# Nanobody edits against a Lachnospiraceae threonine/serine exporter-like protein

The target is a threonine/serine exporter-like N-terminal domain-containing protein from Lachnospiraceae.

Target sequence: MENEDKKVLDLSMEAGRILLDAGAEIFRVEETIKRIAMAFGIEKCSPFVMSTGIFLTAENEEGEMYASVKHIPIQGAKLHRIAAVNQLSREIVEGKYTIEEAEKKTGRN

Starting nanobody, numbered sequentially along the chain: EVQLVESGGGLVQAGESLRLSCAASGSGGIFYGMGWYRQPPGKQREGVAAIYLFGRTKYAESVKGRFAISKANAKNTVYLQMNSLRPEDTAVYYCKVSDFDDSYWGQGTQVTVSS

Modelled complex:
């Protein structure tokens, strides 16, 4: 797995974790993870999201596999965090950030 | 509907250069990825180069350092600069563009590199 691929998948997972932790709907979490990964060059990405966890698998062009599991403790909804990550996700899809800039933005939200 | 117009192929001698281009039209959305695949004679189609929404590029090992992919977002156009061509680069080259729902393929353009 190239170091850049791992950074993209970690970014995607962190965005998903923030959304799930803040109480976002499961389908929104899955969509956000996939679209961030695709926008940064990981096309084969399969998130499986439950209310208390995220399973993420991905494969690069060389057939190298990535798998990650995050357990998410139960927390109340945080609408401002959901709105912030949704806006960042939209901006990423619209081409506004490099990988490094997006990593800084998710770290602050 | 999405339509792809490929150009720039042809016959060249080893060591020479070609530039392929592919213009996409008919989409109301954003393409997250654009790239090139090739099918050498008698072989399976293989990835050559890709460029993604934020400028990340990926290359097959066999073309790194010789080929450069770029894009013009305002024109929805992807380019492949192919330098130091070798006979093994002979193939039909296919443009591929992807939005978040689907991928689209060009009809292919022949590149032939004589020794």
């Amino acid at each position: 797995m190239e170091n850049e691929d791992k950074k993209v998948l970690d970014l995607s997972m962190e965005a998903g974790r923030i959304l799930l932790d803040a109480g976002a709907e499961i389908f929104r979490v899955e969509e956000t993870i996939k679209r961030i990964a695709m926008a940064f060059g990981i096309e084969k990405c399969s998130p499986f999201v439950m209310s208390t966890g995220i399973f993420l698998t991905a494969e690069n062009e060389e057939g190298e596999m990535y798998a990650s599991v995050k357990h998410i403790p139960i927390q109340g909804a945080k609408l401002h965090r959901i709105a912030a990550v949704n806006q960042l996700s939209r901006e990423i899809v619209e081409g506004k950030y490099t990988i490094e800039e997006a990593e800084k933005k998710t770290g602050r939200n | 509907e999405v339509q792809l117009v490929e150009s720039g192929g042809g016959l060249v001698q080893a060591g020479e250069s070609l530039r392929l281009s592919c213009a996409a039209s008919g989409s109301g959305g954003i393409f997250y990825g654009m790239g090139w695949y090739r099918q050498p004679p008698g072989k399976q189609r293989e990835g050559v180069a890709a460029i993604y929404l934020f400028g990340r590029t990926k290359y097959a090992e066999s073309v790194k350092g010789r080929f450069a992919i770029s894009k013009a977002n305002a024109k929805n156009t992807v380019y492949l600069q192919m330098n130091s061509l070798r006979p093994e680069d002979t193939a039909v080259y296919y443009c591929k563009v992807s939005d978040f729902d689907d991928s689209y393929w060009g009809q292919g353009t022949q590149v032939t590199v004589s020794s």

All structures and outcomes described here are computed predictions rather than experimental measurements.

## Candidate 1

Lysine in place of both Tyr52 and Phe54 in CDR2, with aspartate in place of Phe100 in CDR3, ranks far worse than the starting nanobody. Originally, Tyr52 lies against target Gly41 and hydrogen-bonds to Glu43, Phe54 covers a patch including target Ala39, Phe40 and Ile92, and Phe100 meets target Arg35, Met38 and Val93. Charged groups may suit these largely nonpolar contacts poorly, but the candidate has no reliable pose, and no single edit can be blamed.

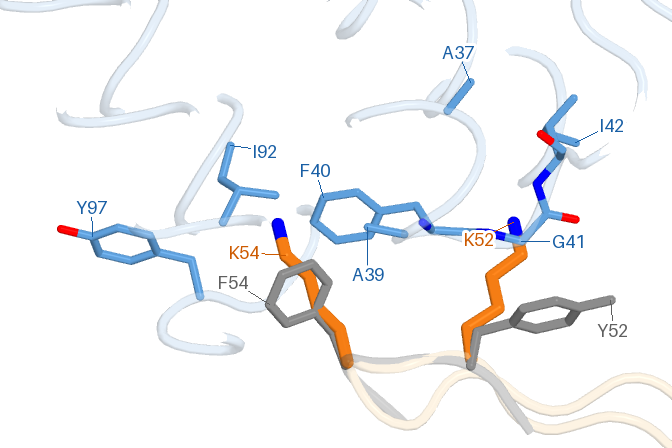
Lysines in place of Tyr52 and Phe54 are overlaid on the earlier pose near target Ala39, Phe40 and Gly41, with old side chains gray, new ones orange and target residues blue. The close-ups each come from a single predicted structure, whose polar contacts are dashed; the text follows the consensus of the predictions, so the two can differ.

## Candidate 2

Methionine in place of Ser98 and leucine in place of Phe100, both in CDR3, are predicted to boost binding. Ser98 makes no lasting contact, whereas the longer methionine reaches target Glu43. Leu100 gives up target Val93 but lies along a helix at Glu31, Lys34, Arg35 and Met38, where the hydrocarbon stems of charged residues can offer a nonpolar surface. Binder Tyr32 shifts from Glu43 toward Arg35 and Ala39, and binder Lys96 gains a salt bridge to Glu43. The pair probably improves the fit, and this candidate becomes the parent sequence.

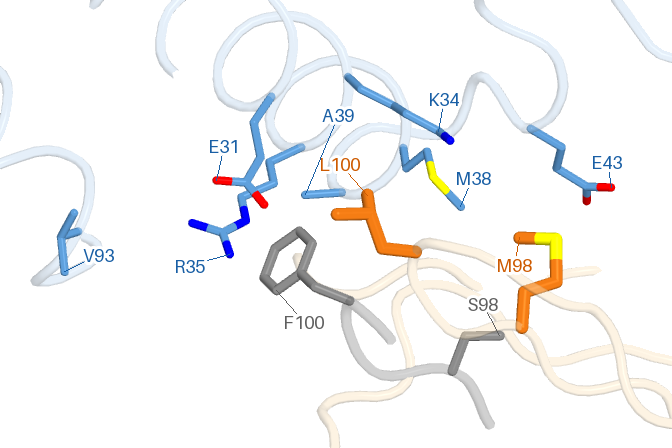
Methionine in place of Ser98 and leucine in place of Phe100 are shown with target Glu31, Lys34, Arg35, Met38 and Glu43.

## Candidate 3

With aspartate in place of Tyr32 in CDR1 and glutamine in place of Tyr52, the nanobody ranks far worse. In the parent sequence, Tyr32 rests on target Arg35, Met38 and Ala39, while Tyr52 rests on Gly41 and hydrogen-bonds to Glu43 and Glu61. Smaller polar groups presumably cannot replace these broad rings, although the new pose is too uncertain to show how.

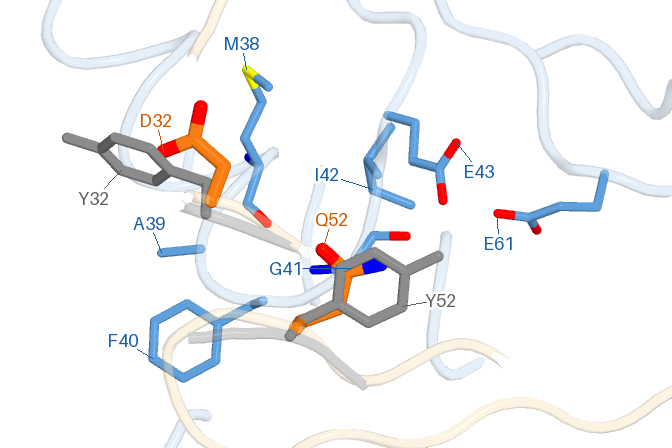
Aspartate in place of Tyr32 and glutamine in place of Tyr52 are overlaid on the earlier pose beside target Met38, Ala39, Gly41 and Glu43.

## Candidate 4

Alanine in place of Phe54 is predicted to boost binding greatly. The residue keeps its backbone hydrogen bond to target Ala39 and its contact with Phe40, so neither requires the ring. Nearby, binder Arg56 gains a salt bridge to target Glu4. Removing bulk may let CDR2 settle more favorably, though the contacts only partly explain so large a gain. This candidate is the new parent sequence.

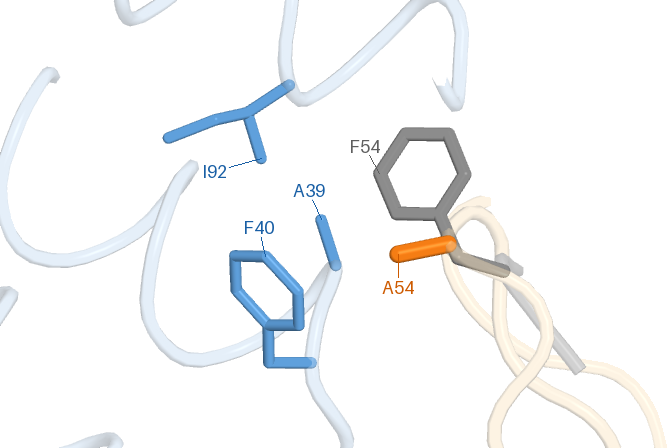
Alanine in place of Phe54 is shown with target Ala39, Phe40 and Ile92.

## Candidate 5

Arginine in place of Lys96, leucine in place of Asp101 and asparagine in place of Asp102, all in CDR3, leave the ranking essentially unchanged. Arg96 preserves the salt bridge to target Glu43. Leu101 forfeits the one to target Lys34, binder Leu100 loses a backbone hydrogen bond to that lysine, and position 102 stays out of steady contact. The effects may be small or may cancel. The edits are not kept.

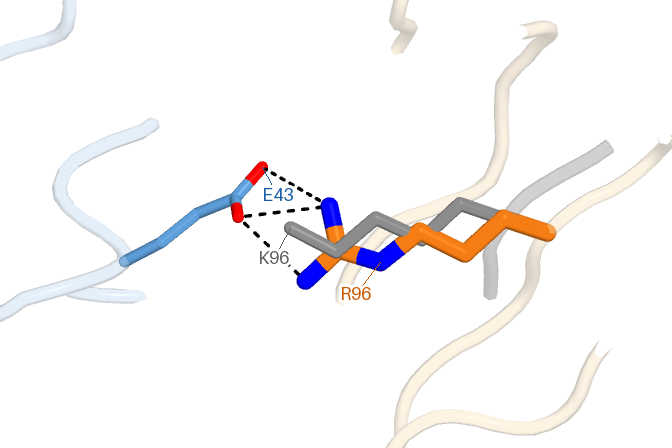
Arginine in place of Lys96 is shown with target Glu43.

## Candidate 6

Leucine in place of Arg56, glycine in place of Lys58 and asparagine in place of Asp101 are predicted to impair binding severely. In the parent sequence, the CDR2 residues Arg56 and Lys58 pair with the acidic target residues Glu4, Asp5 and Glu61 and hydrogen-bond to the backbone of Phe40 and Gly41, while Asp101 pairs with target Lys34. No dependable pose emerges, plausibly because neutral replacements cannot form these salt bridges.

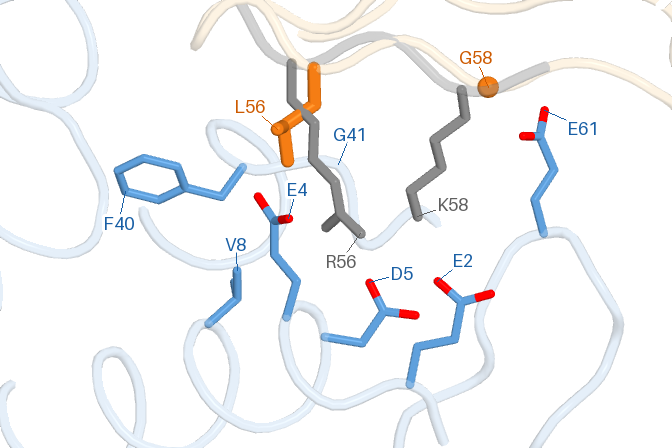
Leucine in place of Arg56 and glycine in place of Lys58 are shown with target Glu4, Asp5, Phe40, Gly41 and Glu61.

## Candidate 7

Leucine in place of Lys58, on its own, ranks far worse. Leucine still touches target Glu61, but it loses the salt bridges to Asp5 and Glu61 and the hydrogen bond to the Gly41 backbone. Binder Arg56 also lets go of target Glu4. Nonpolar contact seems a poor substitute for the lysine's charged amino group.

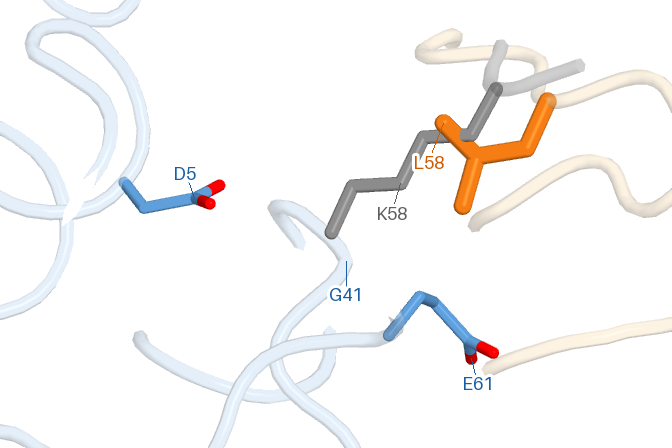
Leucine in place of Lys58 is shown with target Asp5, Gly41 and Glu61.

## Candidate 8

Aspartate in place of Gly29 and alanine in place of Gly33, both in CDR1, together with arginine in place of Lys96, are predicted to improve binding. Position 29 remains out of steady contact, Ala33 only grazes target Glu43, and Arg96 maintains the salt bridge to it. Binder Leu100 loses its backbone hydrogen bond to target Lys34. These contacts do not explain the gain, although replacing glycines might stiffen the loop. The parent sequence now carries all three edits.

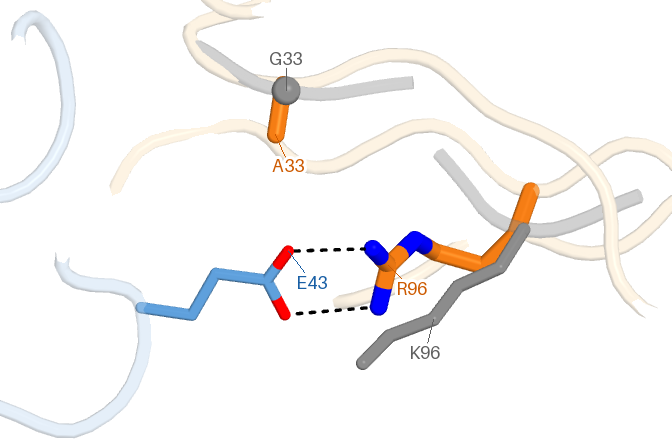
Alanine in place of Gly33 and arginine in place of Lys96 are shown with target Glu43.

## Candidate 9

Asparagine in place of Tyr32 sharply diminishes predicted binding. Where tyrosine spans target Arg35, Met38 and Ala39, asparagine reaches only Met38. A new backbone hydrogen bond from binder Leu53 to Ala39 and a salt bridge from binder Asp99 to Arg35 do not compensate. This isolated edit suggests that the helix needs the ring's broad coverage.

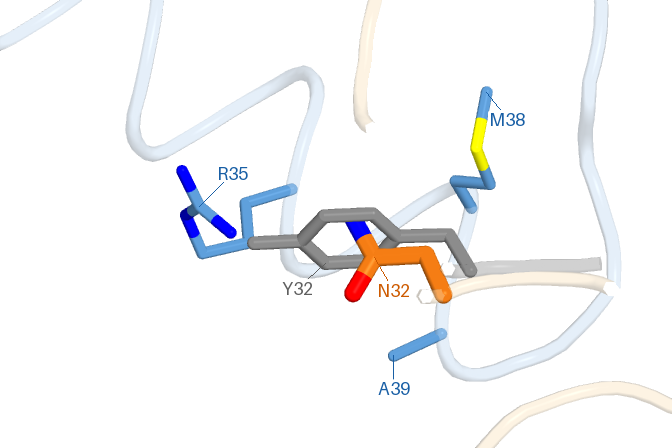
Asparagine in place of Tyr32 is shown with target Arg35, Met38 and Ala39.

## Candidate 10

Lysine in place of Arg96, serine in place of Met98 and phenylalanine in place of Leu100 restore the starting CDR3 and rank worse. The Arg96 salt bridge to target Glu43 and the Met98 packing against Met38 and Glu43 dwindle to glancing contacts with Glu43. Phe100 adds target Met38 to the leucine's contacts, and binder Tyr32 gains a hydrogen bond to Arg35, but binder Asp101 loses its salt bridge to Lys34. The losses apparently outweigh the gains.

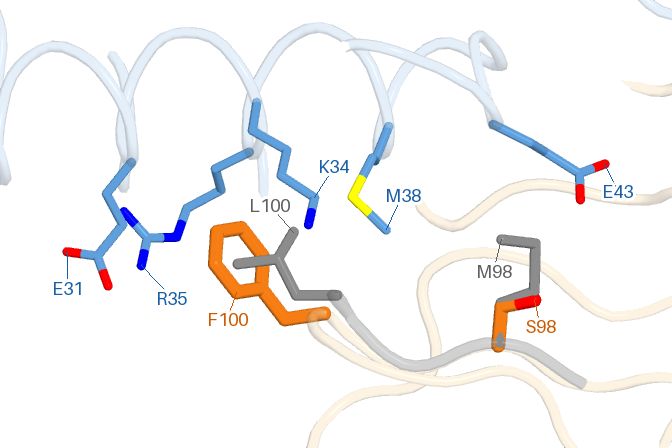
Serine in place of Met98 and phenylalanine in place of Leu100 are shown near target Lys34, Met38 and Glu43, with the earlier binder overlaid on the new pose.

## Candidate 11

Predicted binding is heavily impaired by leucine in place of Tyr32 and glutamine in place of Arg56. Leu32 retains only target Met38. Arg56 bridges to target Glu2, Glu4 and Asp5 and hydrogen-bonds to the Phe40 backbone, whereas neutral glutamine merely brushes Phe40. The salt bridges from binder Lys58 to Glu61 and binder Arg96 to Glu43 also disappear. Either edit could be responsible.

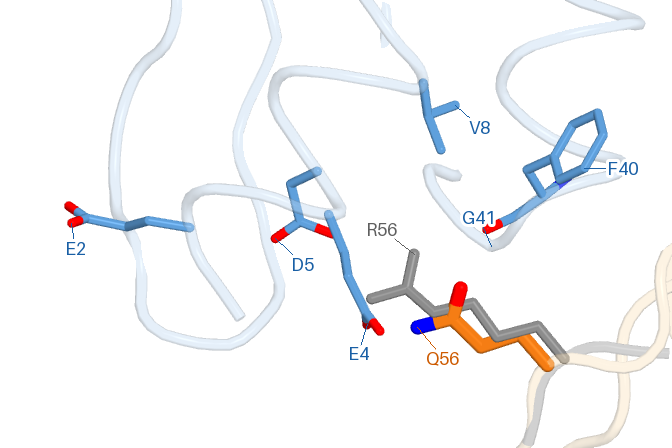
Glutamine in place of Arg56 is shown with target Glu2, Glu4, Asp5 and Phe40.

## Candidate 12

Glutamine in place of Tyr32, combined with leucine in place of Arg96, ranks far worse. Gln32 touches target Met38 and Ala39 but misses Arg35, and uncharged Leu96 no longer holds target Glu43. Binder Arg56 loses target Glu4 and the Phe40 backbone. The extra Leu53 and Asp99 contacts seen in candidate 9 recur, again without making up the loss.

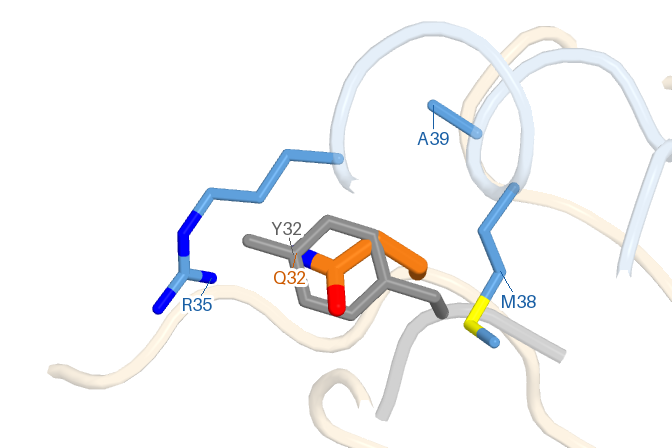
Glutamine in place of Tyr32 is shown with target Arg35, Met38 and Ala39.

## Candidate 13

Phenylalanine in place of Tyr52, alanine in place of Leu53 and leucine in place of Arg96 are predicted to diminish binding substantially. Phe52 stays against target Gly41 and Glu43 but lacks the hydroxyl that bonds to Glu43, and Leu96 drops the salt bridge to that same residue. Ala53 keeps target Ala39 and adds Val93, while binder Lys58, Met98 and Asp101 lose contacts. Leaving Glu43 without these polar partners is a plausible cause, though no edit is isolated.

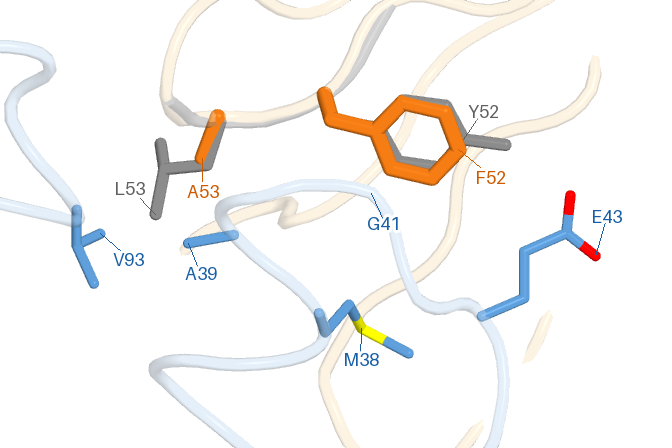
Phenylalanine in place of Tyr52 and alanine in place of Leu53 are shown near target Ala39, Gly41, Glu43 and Val93, with the earlier binder overlaid on the new pose.

## Candidate 14

The nanobody ranks far worse with isoleucine in place of Tyr32 and tyrosine in place of Arg96. The edits remove the ring lying on target Arg35, Met38 and Ala39 and the charge paired with Glu43. No trustworthy pose results, so the outcome only suggests that hydrophobic bulk cannot stand in for both.

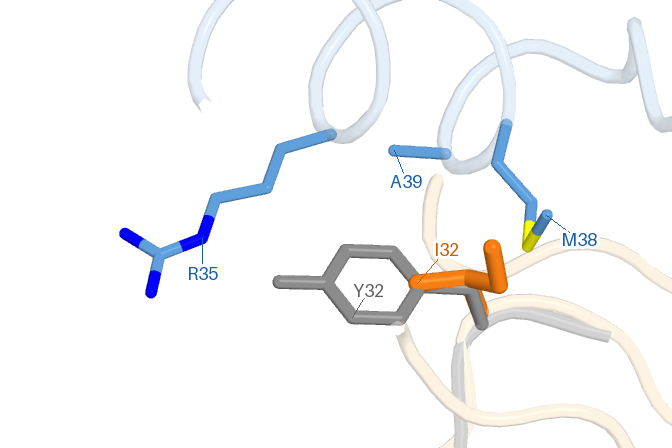
Isoleucine in place of Tyr32 is overlaid on the earlier pose beside target Arg35, Met38 and Ala39.

## Candidate 15

Proline in place of Lys58 is predicted to impair binding greatly. Proline scarcely reaches target Glu61 and offers neither the salt bridge to it nor the hydrogen bond to Gly41. Binder Arg56 also loses target Glu2 and Glu4. Proline may distort the backbone, but the similar result with leucine points to the missing amino group.

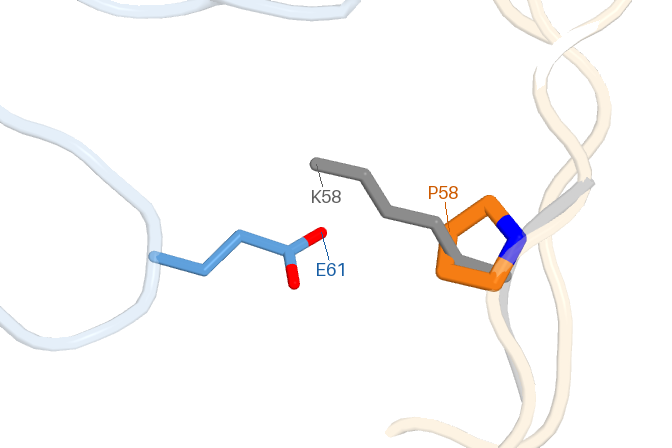
Proline in place of Lys58 is shown near target Glu61, with the earlier binder overlaid on the new pose.

## Candidate 16

Glycine in place of Asp29, serine in place of Met98 and phenylalanine in place of Leu100 rank worse. Neither residue at position 29 engages the target steadily. Ser98 loses target Met38 and only skims Glu43, Phe100 picks up Met38, and binder Asp101 parts from Lys34. Together with candidates 2 and 10, this supports Met98 and Leu100 as a pair without separating their contributions.

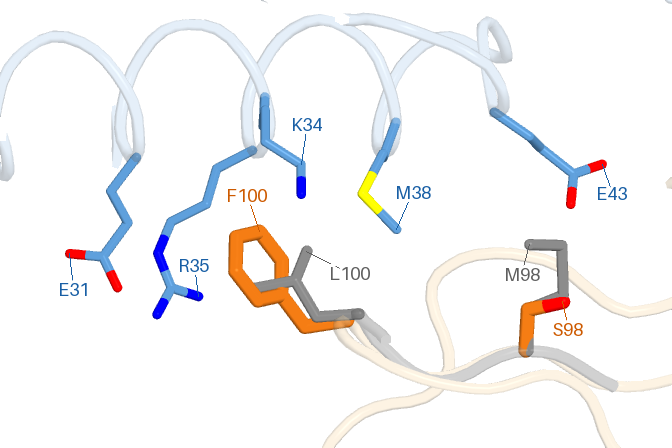
Serine in place of Met98 and phenylalanine in place of Leu100 are shown near target Glu31, Lys34, Arg35, Met38 and Glu43, with the earlier binder overlaid on the new pose.

## The final design and the target's preferences

Candidate 8 is the best overall, ranking far better than the starting nanobody with a confidently predicted interface. It carries the edits Asp29, Ala33, Ala54, Arg96, Met98 and Leu100.

Final sequence: EVQLVESGGGLVQAGESLRLSCAASGSGDIFYAMGWYRQPPGKQREGVAAIYLAGRTKYAESVKGRFAISKANAKNTVYLQMNSLRPEDTAVYYCRVMDLDDSYWGQGTQVTVSS

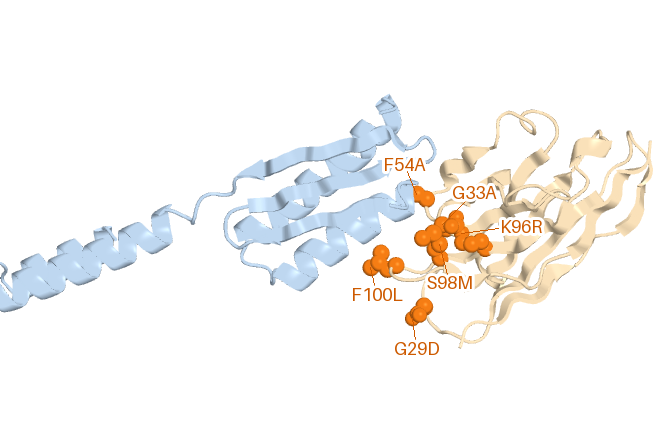
The final complex shows the target in pale blue and the binder in pale orange, with side chains that differ from the start as orange spheres.

The predictions favor long, positively charged side chains facing the target's acidic residues: binder Arg56 toward Glu2, Glu4 and Asp5, Lys58 toward Glu61, and arginine or lysine at 96 toward Glu43, which also accepts a hydrogen bond from binder Tyr52. Along the target helix from Glu31 to Phe40, they favor the ring of binder Tyr32, the nonpolar pair Met98 and Leu100, and a small alanine at 54. Binder Asp101 pairs with target Lys34 but may be dispensable, and the individual value of Asp29 and Ala33 is unresolved.

The predictions argue most directly against replacing binder Tyr32 with a small polar residue, removing the charge of Lys58 or retaining the bulky Phe54. Neutral residues at 56 or 96 and replacements for Tyr52 also appear unfavorable, although these are tested only alongside other edits.